# Side-chain substitutions in a nanobody directed at an Acidithiobacillus ferredoxin

A surface made mostly of loops and rich in valine, proline and isoleucine offers a binder few polar side chains to pair with. Recognition has to draw on nonpolar shape, exposed backbone and the occasional charge. Such is the site considered here, on a ferredoxin family protein from Acidithiobacillus. All structures and binding effects described below come from computation rather than measurement.

Target sequence: MPHVITENCIMCRYGSCVDVCPVVCFHEGPNFMTIDPAECVDCGICVNACEANAIFPAAQLPPSLAHYQRLNEALSAVWPLVIEASGPLTDADAWNGAIGKLQHLVGRMNHSGG

Starting nanobody: QVQLQESGGGLVQAGGSLRLSCAASGQTFGINYMGWFRQAPGKEREFVALIILFTGKTYYADSVQGRFTISRDNAETTVYLQMNSLKPEDTAVYYCAAQQLLGEGRRRATKYWGQGTQVTVSS

Residues are numbered sequentially along each chain, not by an antibody numbering scheme. In the starting model, the nanobody's three complementarity-determining regions (CDRs) share a target loop running from Pro22 to Val24. Framework and CDR2 residues cover target Val41, while CDR3 also reaches target Ala38, Glu39 and Ile83. Every substitution is in the nanobody, and each variant is compared with its parent, the best design up to that point.

## Tyr59Arg

Tyr59Arg, in CDR2, ranks far worse than the starting design, which remains the parent. The tyrosine lies against target Pro22 and Ile45, whereas the variant cannot be placed reliably on the target. A flexible, charged side chain is probably a poor substitute for a flat ring on this nonpolar patch.

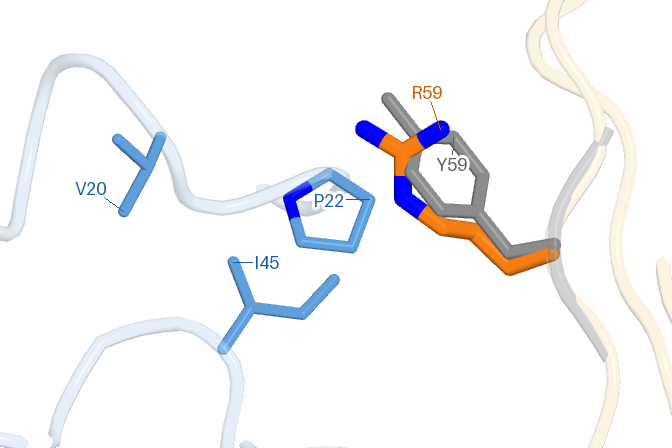
Tyr59Arg laid onto the parent's pose near target Val20, Pro22 and Ile45, with the old side chain in gray, the new one in orange and target residues in blue. Dashes in these pictures mark polar contacts in a single prediction; the text follows the consensus of the predictions, so the two can differ.

## Asn32His

With Asn32His in CDR1, predicted affinity is higher, and this variant becomes the parent. The asparagine only grazes target Pro22, Val23 and Val24. Histidine hydrogen-bonds to the backbone of Pro22 and rests against Val24, although nanobody Ile52 loses its packing on Pro22. An imidazole ring plausibly suits this loop because it can serve both the polar backbone and a nonpolar side chain.

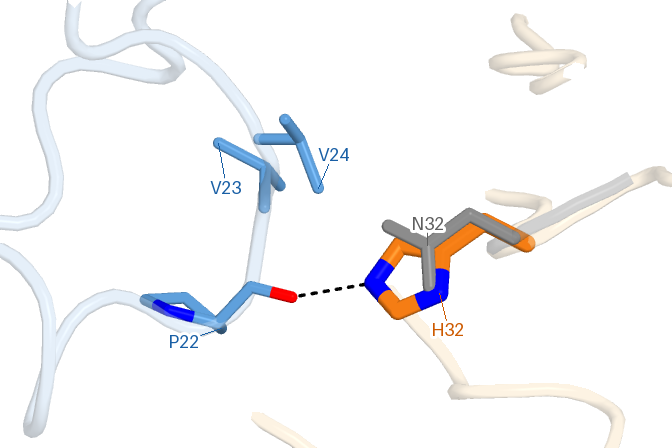
Asn32His beside target Pro22, Val23 and Val24.

## Tyr59Met and Arg106Ile

Tyr59Met in CDR2, together with Arg106Ile in CDR3, comes out behind in the prediction, and neither is kept. Methionine retains the contact with target Pro22 but gives up Ile45. At position 106, both side chains merely brush target Ile83. Reduced coverage at 59 is a reasonable explanation, but the two effects cannot be separated.

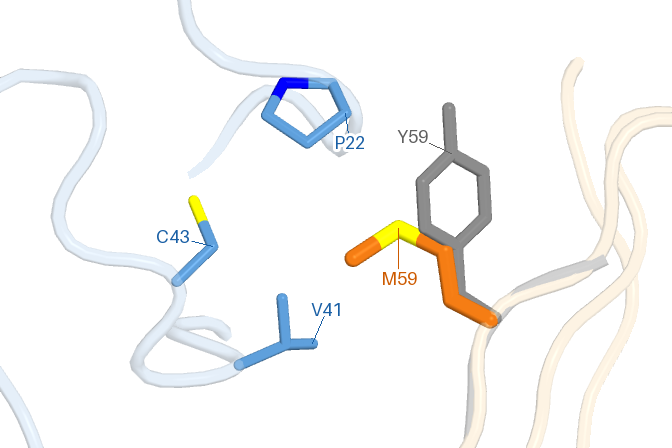
Tyr59Met near target Pro22, Val41 and Cys43, with the parent laid onto the new pose.

## Tyr33Asp

The calculation strongly disfavors Tyr33Asp in CDR1, so the parent stands. Tyr33 presses against target Val23, and with aspartate no dependable binding arrangement emerges. The substitution removes a broad ring and puts a carboxylate, which is costly to strip of water, near a valine that cannot compensate it.

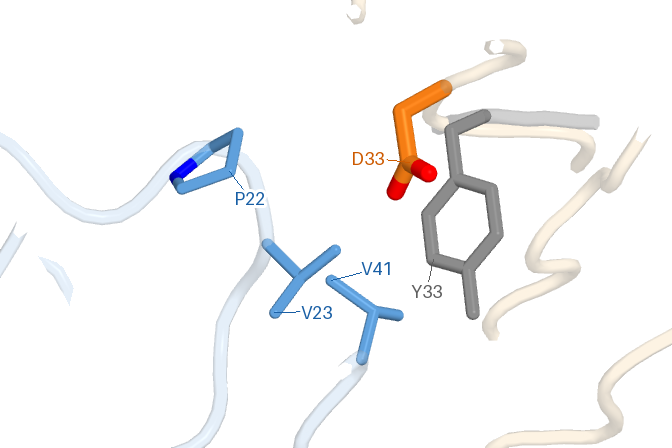
Tyr33Asp with target Pro22, Val23 and Val41.

## Tyr33Phe

Tyr33Phe ranks worse and is set aside. Phenylalanine preserves the contact with target Val23 and also reaches Val41, but framework Phe47, which lies on Val41 in the parent, loses that contact. Packing thus seems to be redistributed rather than increased. The tyrosine hydroxyl has no identified partner on the target, so its apparent value is not fully explained.

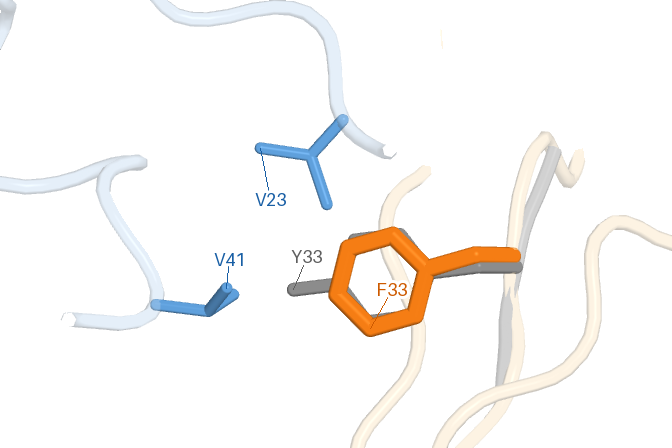
Tyr33Phe with target Val23 and Val41.

## Tyr33Ile and Arg107Tyr

Combining Tyr33Ile with Arg107Tyr in CDR3 gives a large predicted loss, and the parent is unchanged. In the parent, Tyr33 covers target Val23 and Arg107 only skims target Leu81; the variant's position on the target is uncertain. Branched isoleucine may be unable to reproduce the ring's flat face, though the new tyrosine at 107 could also be responsible.

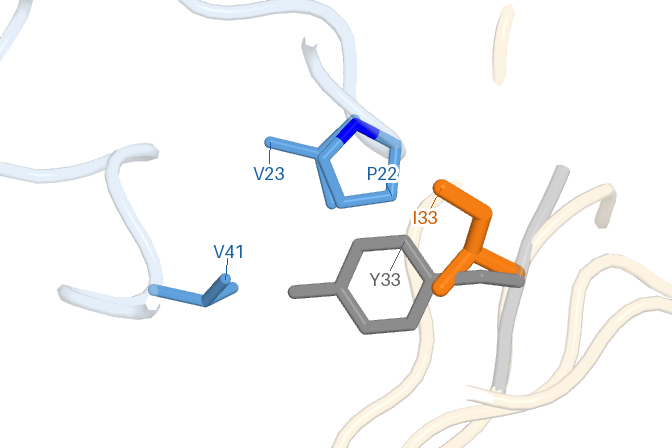
Tyr33Ile laid onto the parent's pose near target Pro22, Val23 and Val41.

## Tyr33Glu

Predicted affinity is much lower with Tyr33Glu, which is discarded. As with aspartate, the ring that meets target Val23 is gone and no convincing complex is obtained. Lengthening the acid by a methylene does not help, consistent with a need for aromatic surface here.

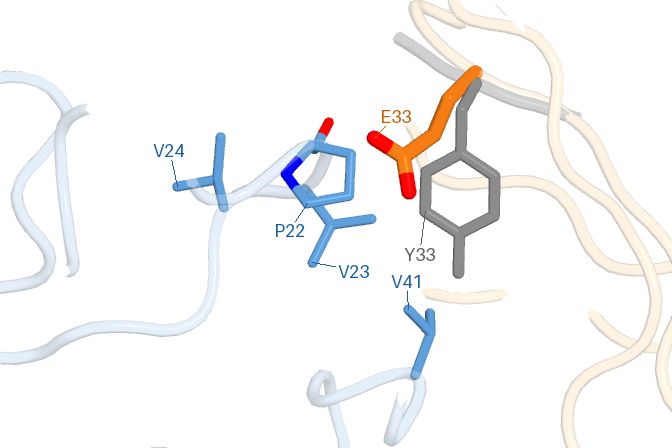
Tyr33Glu laid onto the parent's pose near target Pro22, Val23, Val24 and Val41.

## Tyr33Phe and Leu50Trp

Tyr33Phe paired with Leu50Trp in CDR2 falls far behind in the prediction and is not retained. The parent's Tyr33 and Leu50 sit on target Val23 and Val41, respectively, but the variant has no trustworthy pose. Since Tyr33Phe alone costs less, tryptophan probably adds to the penalty, perhaps by crowding the space around Val41 that Phe33 also enters.

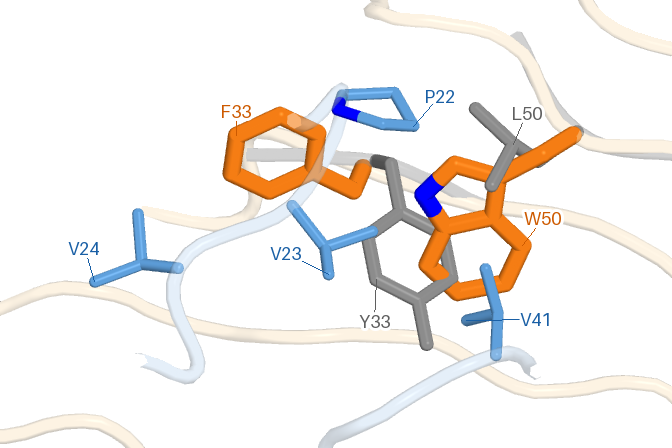
Leu50Trp and Tyr33Phe laid onto the parent's pose near target Pro22, Val23, Val24 and Val41.

## His32Tyr

His32Tyr is disfavored by the calculation, and histidine stays. Tyrosine contacts target Val23 as well as Val24, but the hydrogen bond to the backbone of Pro22 disappears. Its hydroxyl sits farther out than histidine's ring nitrogens, and the added nonpolar contact apparently does not repay the lost bond.

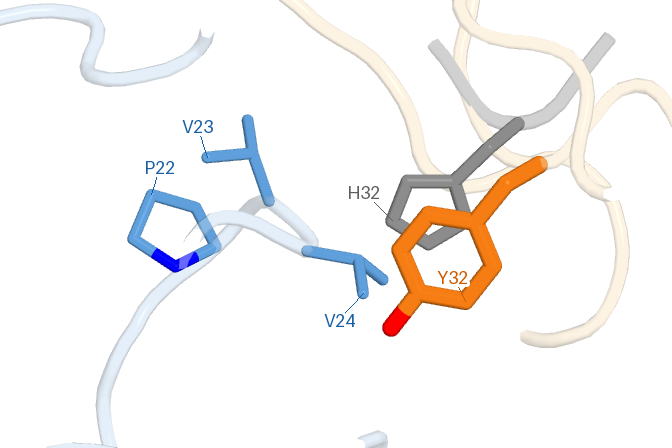
His32Tyr beside target Pro22, Val23 and Val24.

## Leu50Thr

Leu50Thr brings a predicted loss, leaving the parent in place. Leucine rests on target Val41, whereas the threonine variant is not positioned with any confidence. A shorter, more polar side chain may leave the valine poorly covered. Taken with the tryptophan variant, this tentatively suggests that a medium-sized hydrophobic residue fits best.

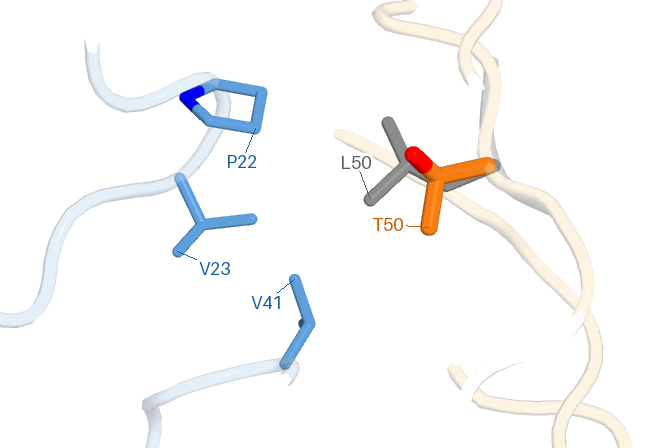
Leu50Thr laid onto the parent's pose near target Pro22, Val23 and Val41.

## His32Leu and Gly105Ile

His32Leu with Gly105Ile in CDR3 ranks worse, and both are dropped. Like tyrosine, leucine lies against target Val23 and Val24 without the hydrogen bond to Pro22. Gly105 is marginally in touch with target Ile83, and isoleucine finds no lasting partner, although nanobody Arg107 now settles on target Leu81. The missing hydrogen bond is a plausible cause, but replacing a flexible glycine may also matter.

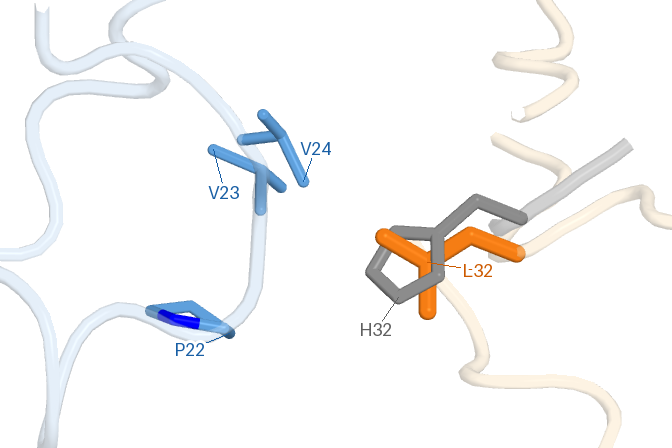
His32Leu beside target Pro22, Val23 and Val24.

## Ala109Met

Ala109Met, in CDR3, comes out ahead in the prediction and is adopted as the parent. Alanine scarcely reaches target Glu39 and Leu81, while methionine packs against both. Nanobody Lys111 also gains a salt bridge with Glu39. The long, flexible side chain appears to fill a gap between two target loops, and may steady the glutamate for ion pairing.

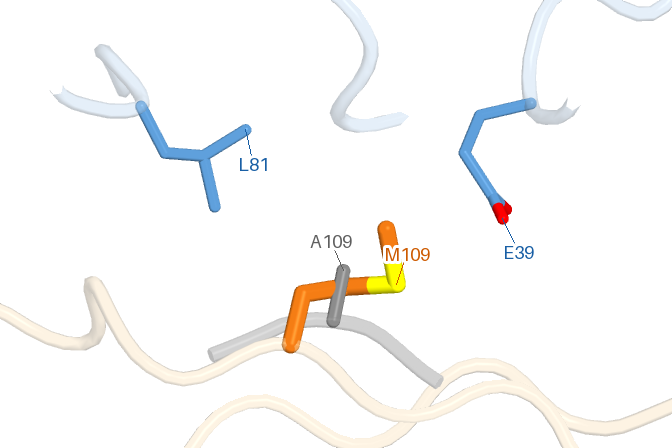
Ala109Met with target Glu39 and Leu81.

## Tyr59Thr

Predicted affinity is lower for Tyr59Thr, so tyrosine is retained. Its packing on target Pro22 and Ile45 gives way to glancing contacts with those residues and Cys43. Threonine seems too short to span the patch, and neither arginine nor methionine has shown that length alone can replace the ring.

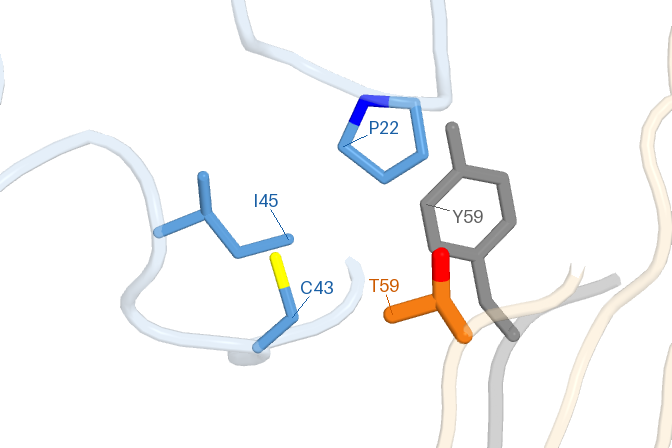
Tyr59Thr with target Pro22, Cys43 and Ile45.

## Phe54Ser

The calculation favors Phe54Ser in CDR2, and it is carried forward. Neither side chain makes a persistent contact with the target, so the contacts do not explain the gain. Removing an unused hydrophobic group or altering the loop's conformational preferences might contribute, but both ideas are conjecture.

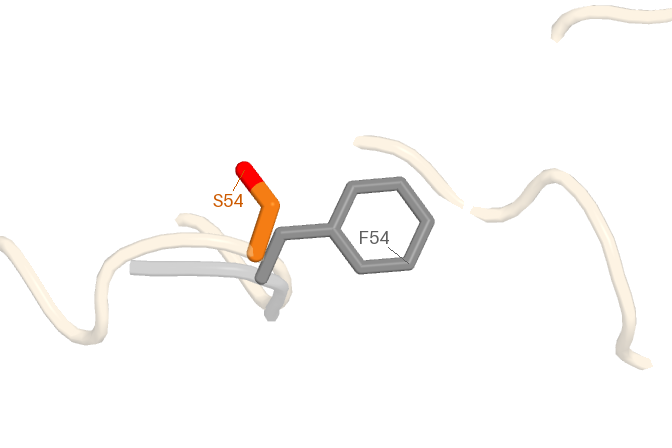
Phe54Ser, with no target residue close enough to be drawn.

## Ile52Met

Ile52Met, also in CDR2, ranks far worse and goes no further. Both side chains touch target Pro22 only lightly, but in the variant Gln99 of CDR3 no longer packs against target Val24. The size of the loss hints at an indirect role, in which the stiffer, β-branched isoleucine helps hold neighboring loops in place.

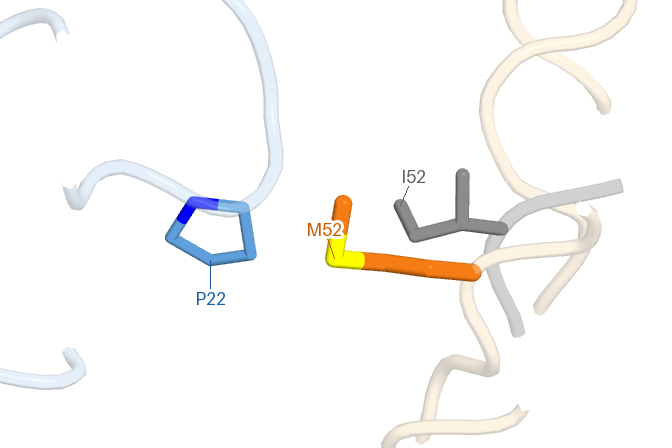
Ile52Met near target Pro22.

## His32Asn and Lys111Arg

A large predicted loss follows from His32Asn combined with Lys111Arg in CDR3, and the parent is kept. Asparagine here maintains the hydrogen bond to the backbone of target Pro22, but target Val24 loses its packing with both position 32 and nanobody Gln99. Arginine preserves the salt bridge to target Glu39, packs against that residue and hydrogen-bonds to the backbone of target Ala38. These added contacts may fail to offset the uncovering of Val24, though this variant alone cannot apportion the loss.

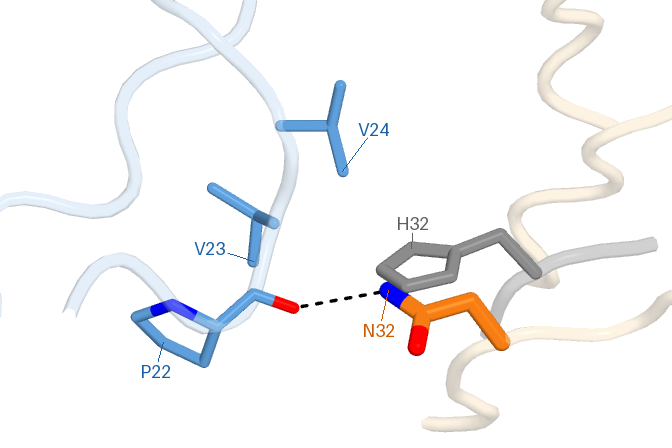
His32Asn beside target Pro22, Val23 and Val24.

## Lys111Arg

On its own, Lys111Arg is disfavored and is not carried forward. Arginine again keeps the salt bridge and adds packing on target Glu39, so the contacts offer no clear reason for the result; its broader guanidinium group may simply fit less well. The loss is smaller than that of the preceding pair, which suggests that His32Asn carries a cost of its own.

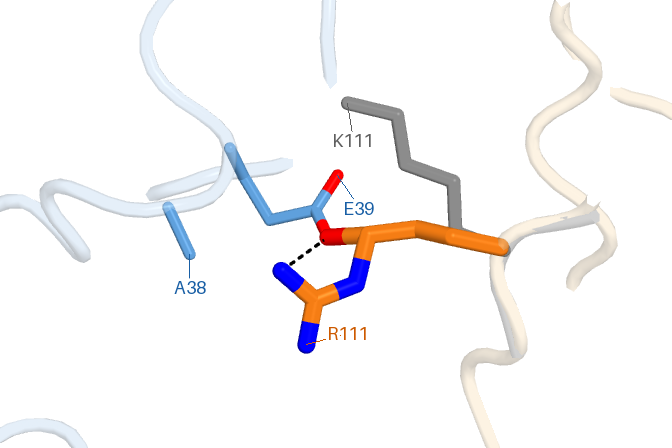
Lys111Arg with target Ala38 and Glu39.

## Lys111Phe

With Lys111Phe, predicted affinity is far lower, and lysine remains. Phenylalanine cannot replace the salt bridge to target Glu39, and the variant yields no reliable model of the complex. The contrast with the milder loss for arginine suggests that positive charge matters most here, with side-chain shape secondary.

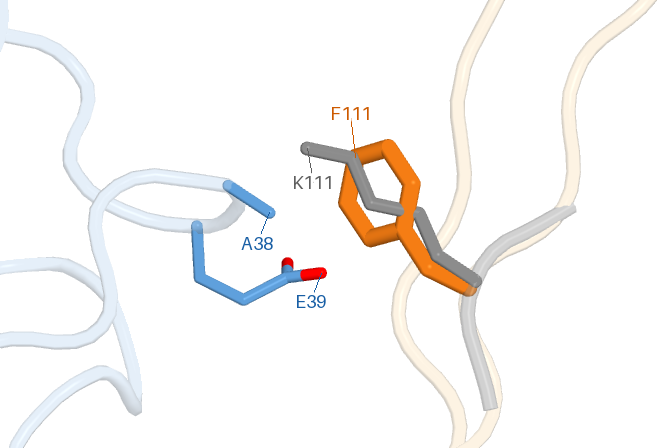
Lys111Phe laid onto the parent's pose near target Ala38 and Glu39.

## Leu101Val and Arg107Leu

Leu101Val and Arg107Leu, both in CDR3, together give a predicted gain and are retained. Valine keeps the contact that leucine makes with target Val24. Where Arg107 only brushes target Pro80 and Leu81, Leu107 nestles against Leu81, Val82 and Ile83, and nanobody His32 also gains packing on target Val23. Matching an aliphatic side chain to an aliphatic stretch is an attractive explanation, but neither substitution is tested alone.

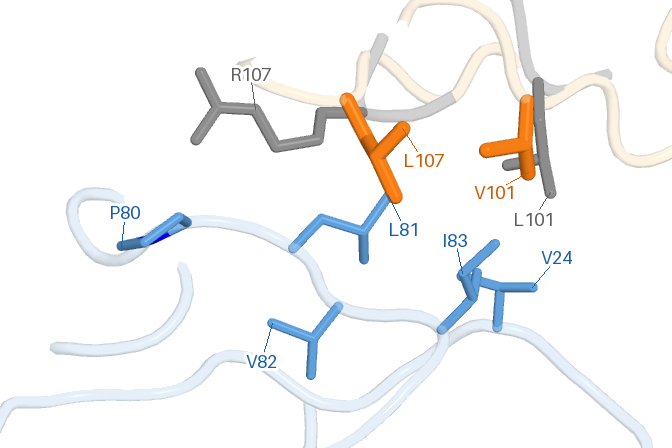
Arg107Leu and Leu101Val with target Val24, Pro80, Leu81, Val82 and Ile83.

## The resulting design

The best design overall carries Asn32His, Phe54Ser, Leu101Val, Arg107Leu and Ala109Met. It ranks far better than the starting nanobody, and its interface is predicted with confidence.

Final nanobody: QVQLQESGGGLVQAGGSLRLSCAASGQTFGIHYMGWFRQAPGKEREFVALIILSTGKTYYADSVQGRFTISRDNAETTVYLQMNSLKPEDTAVYYCAAQQVLGEGRLRMTKYWGQGTQVTVSS

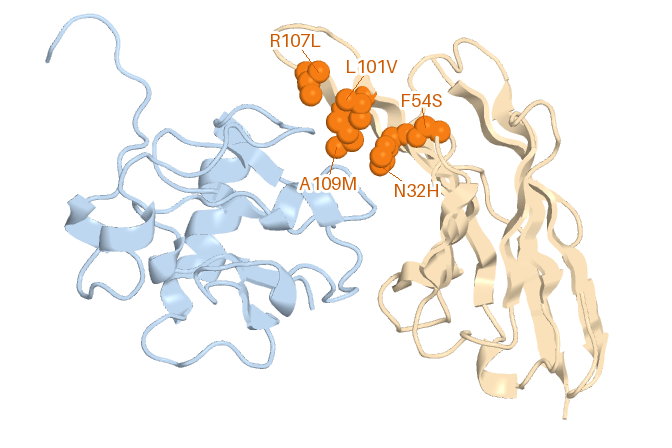
The final complex, with the target in pale blue, the nanobody in pale orange and side chains that differ from the start as orange spheres.

## What the predictions favor at this site

At the target loop from Pro22 to Val24, the predictions favor nonpolar cover combined with hydrogen bonds to the backbone. His32 supplies both, and variants offering only one at that position rank worse. Nanobody Gln99, never varied, likewise packs on Val24 and bonds to its backbone, while also hydrogen-bonding to target Glu39. Val101 adds further cover on Val24. Tyrosine is preferred at nanobody position 33, against target Val23, and at 59, across target Pro22 and Ile45.

Framework Phe37 and Phe47 cover target Val41 in the final model. Leucine at 50 and isoleucine at 52 are best left in place, even though Leu50 is no longer among the clear contacts. Serine is favored over phenylalanine at 54, away from the interface.

Target Glu39 is best served in the calculation by lysine at 111, with methionine at 109 packed alongside. The stretch from target Leu81 to Ile83 accommodates leucine at 107, a residue introduced together with Val101. Next to it, nanobody Arg106 bonds to the backbone of target Val78 and rests on Pro80.

The predictions argue against placing charge on the nonpolar patches at 33 and 59, giving up the tyrosine ring at either position, or removing the positive charge at 111. They also caution against apparently conservative exchanges, since Tyr33Phe, Ile52Met and Lys111Arg all come out behind their parents.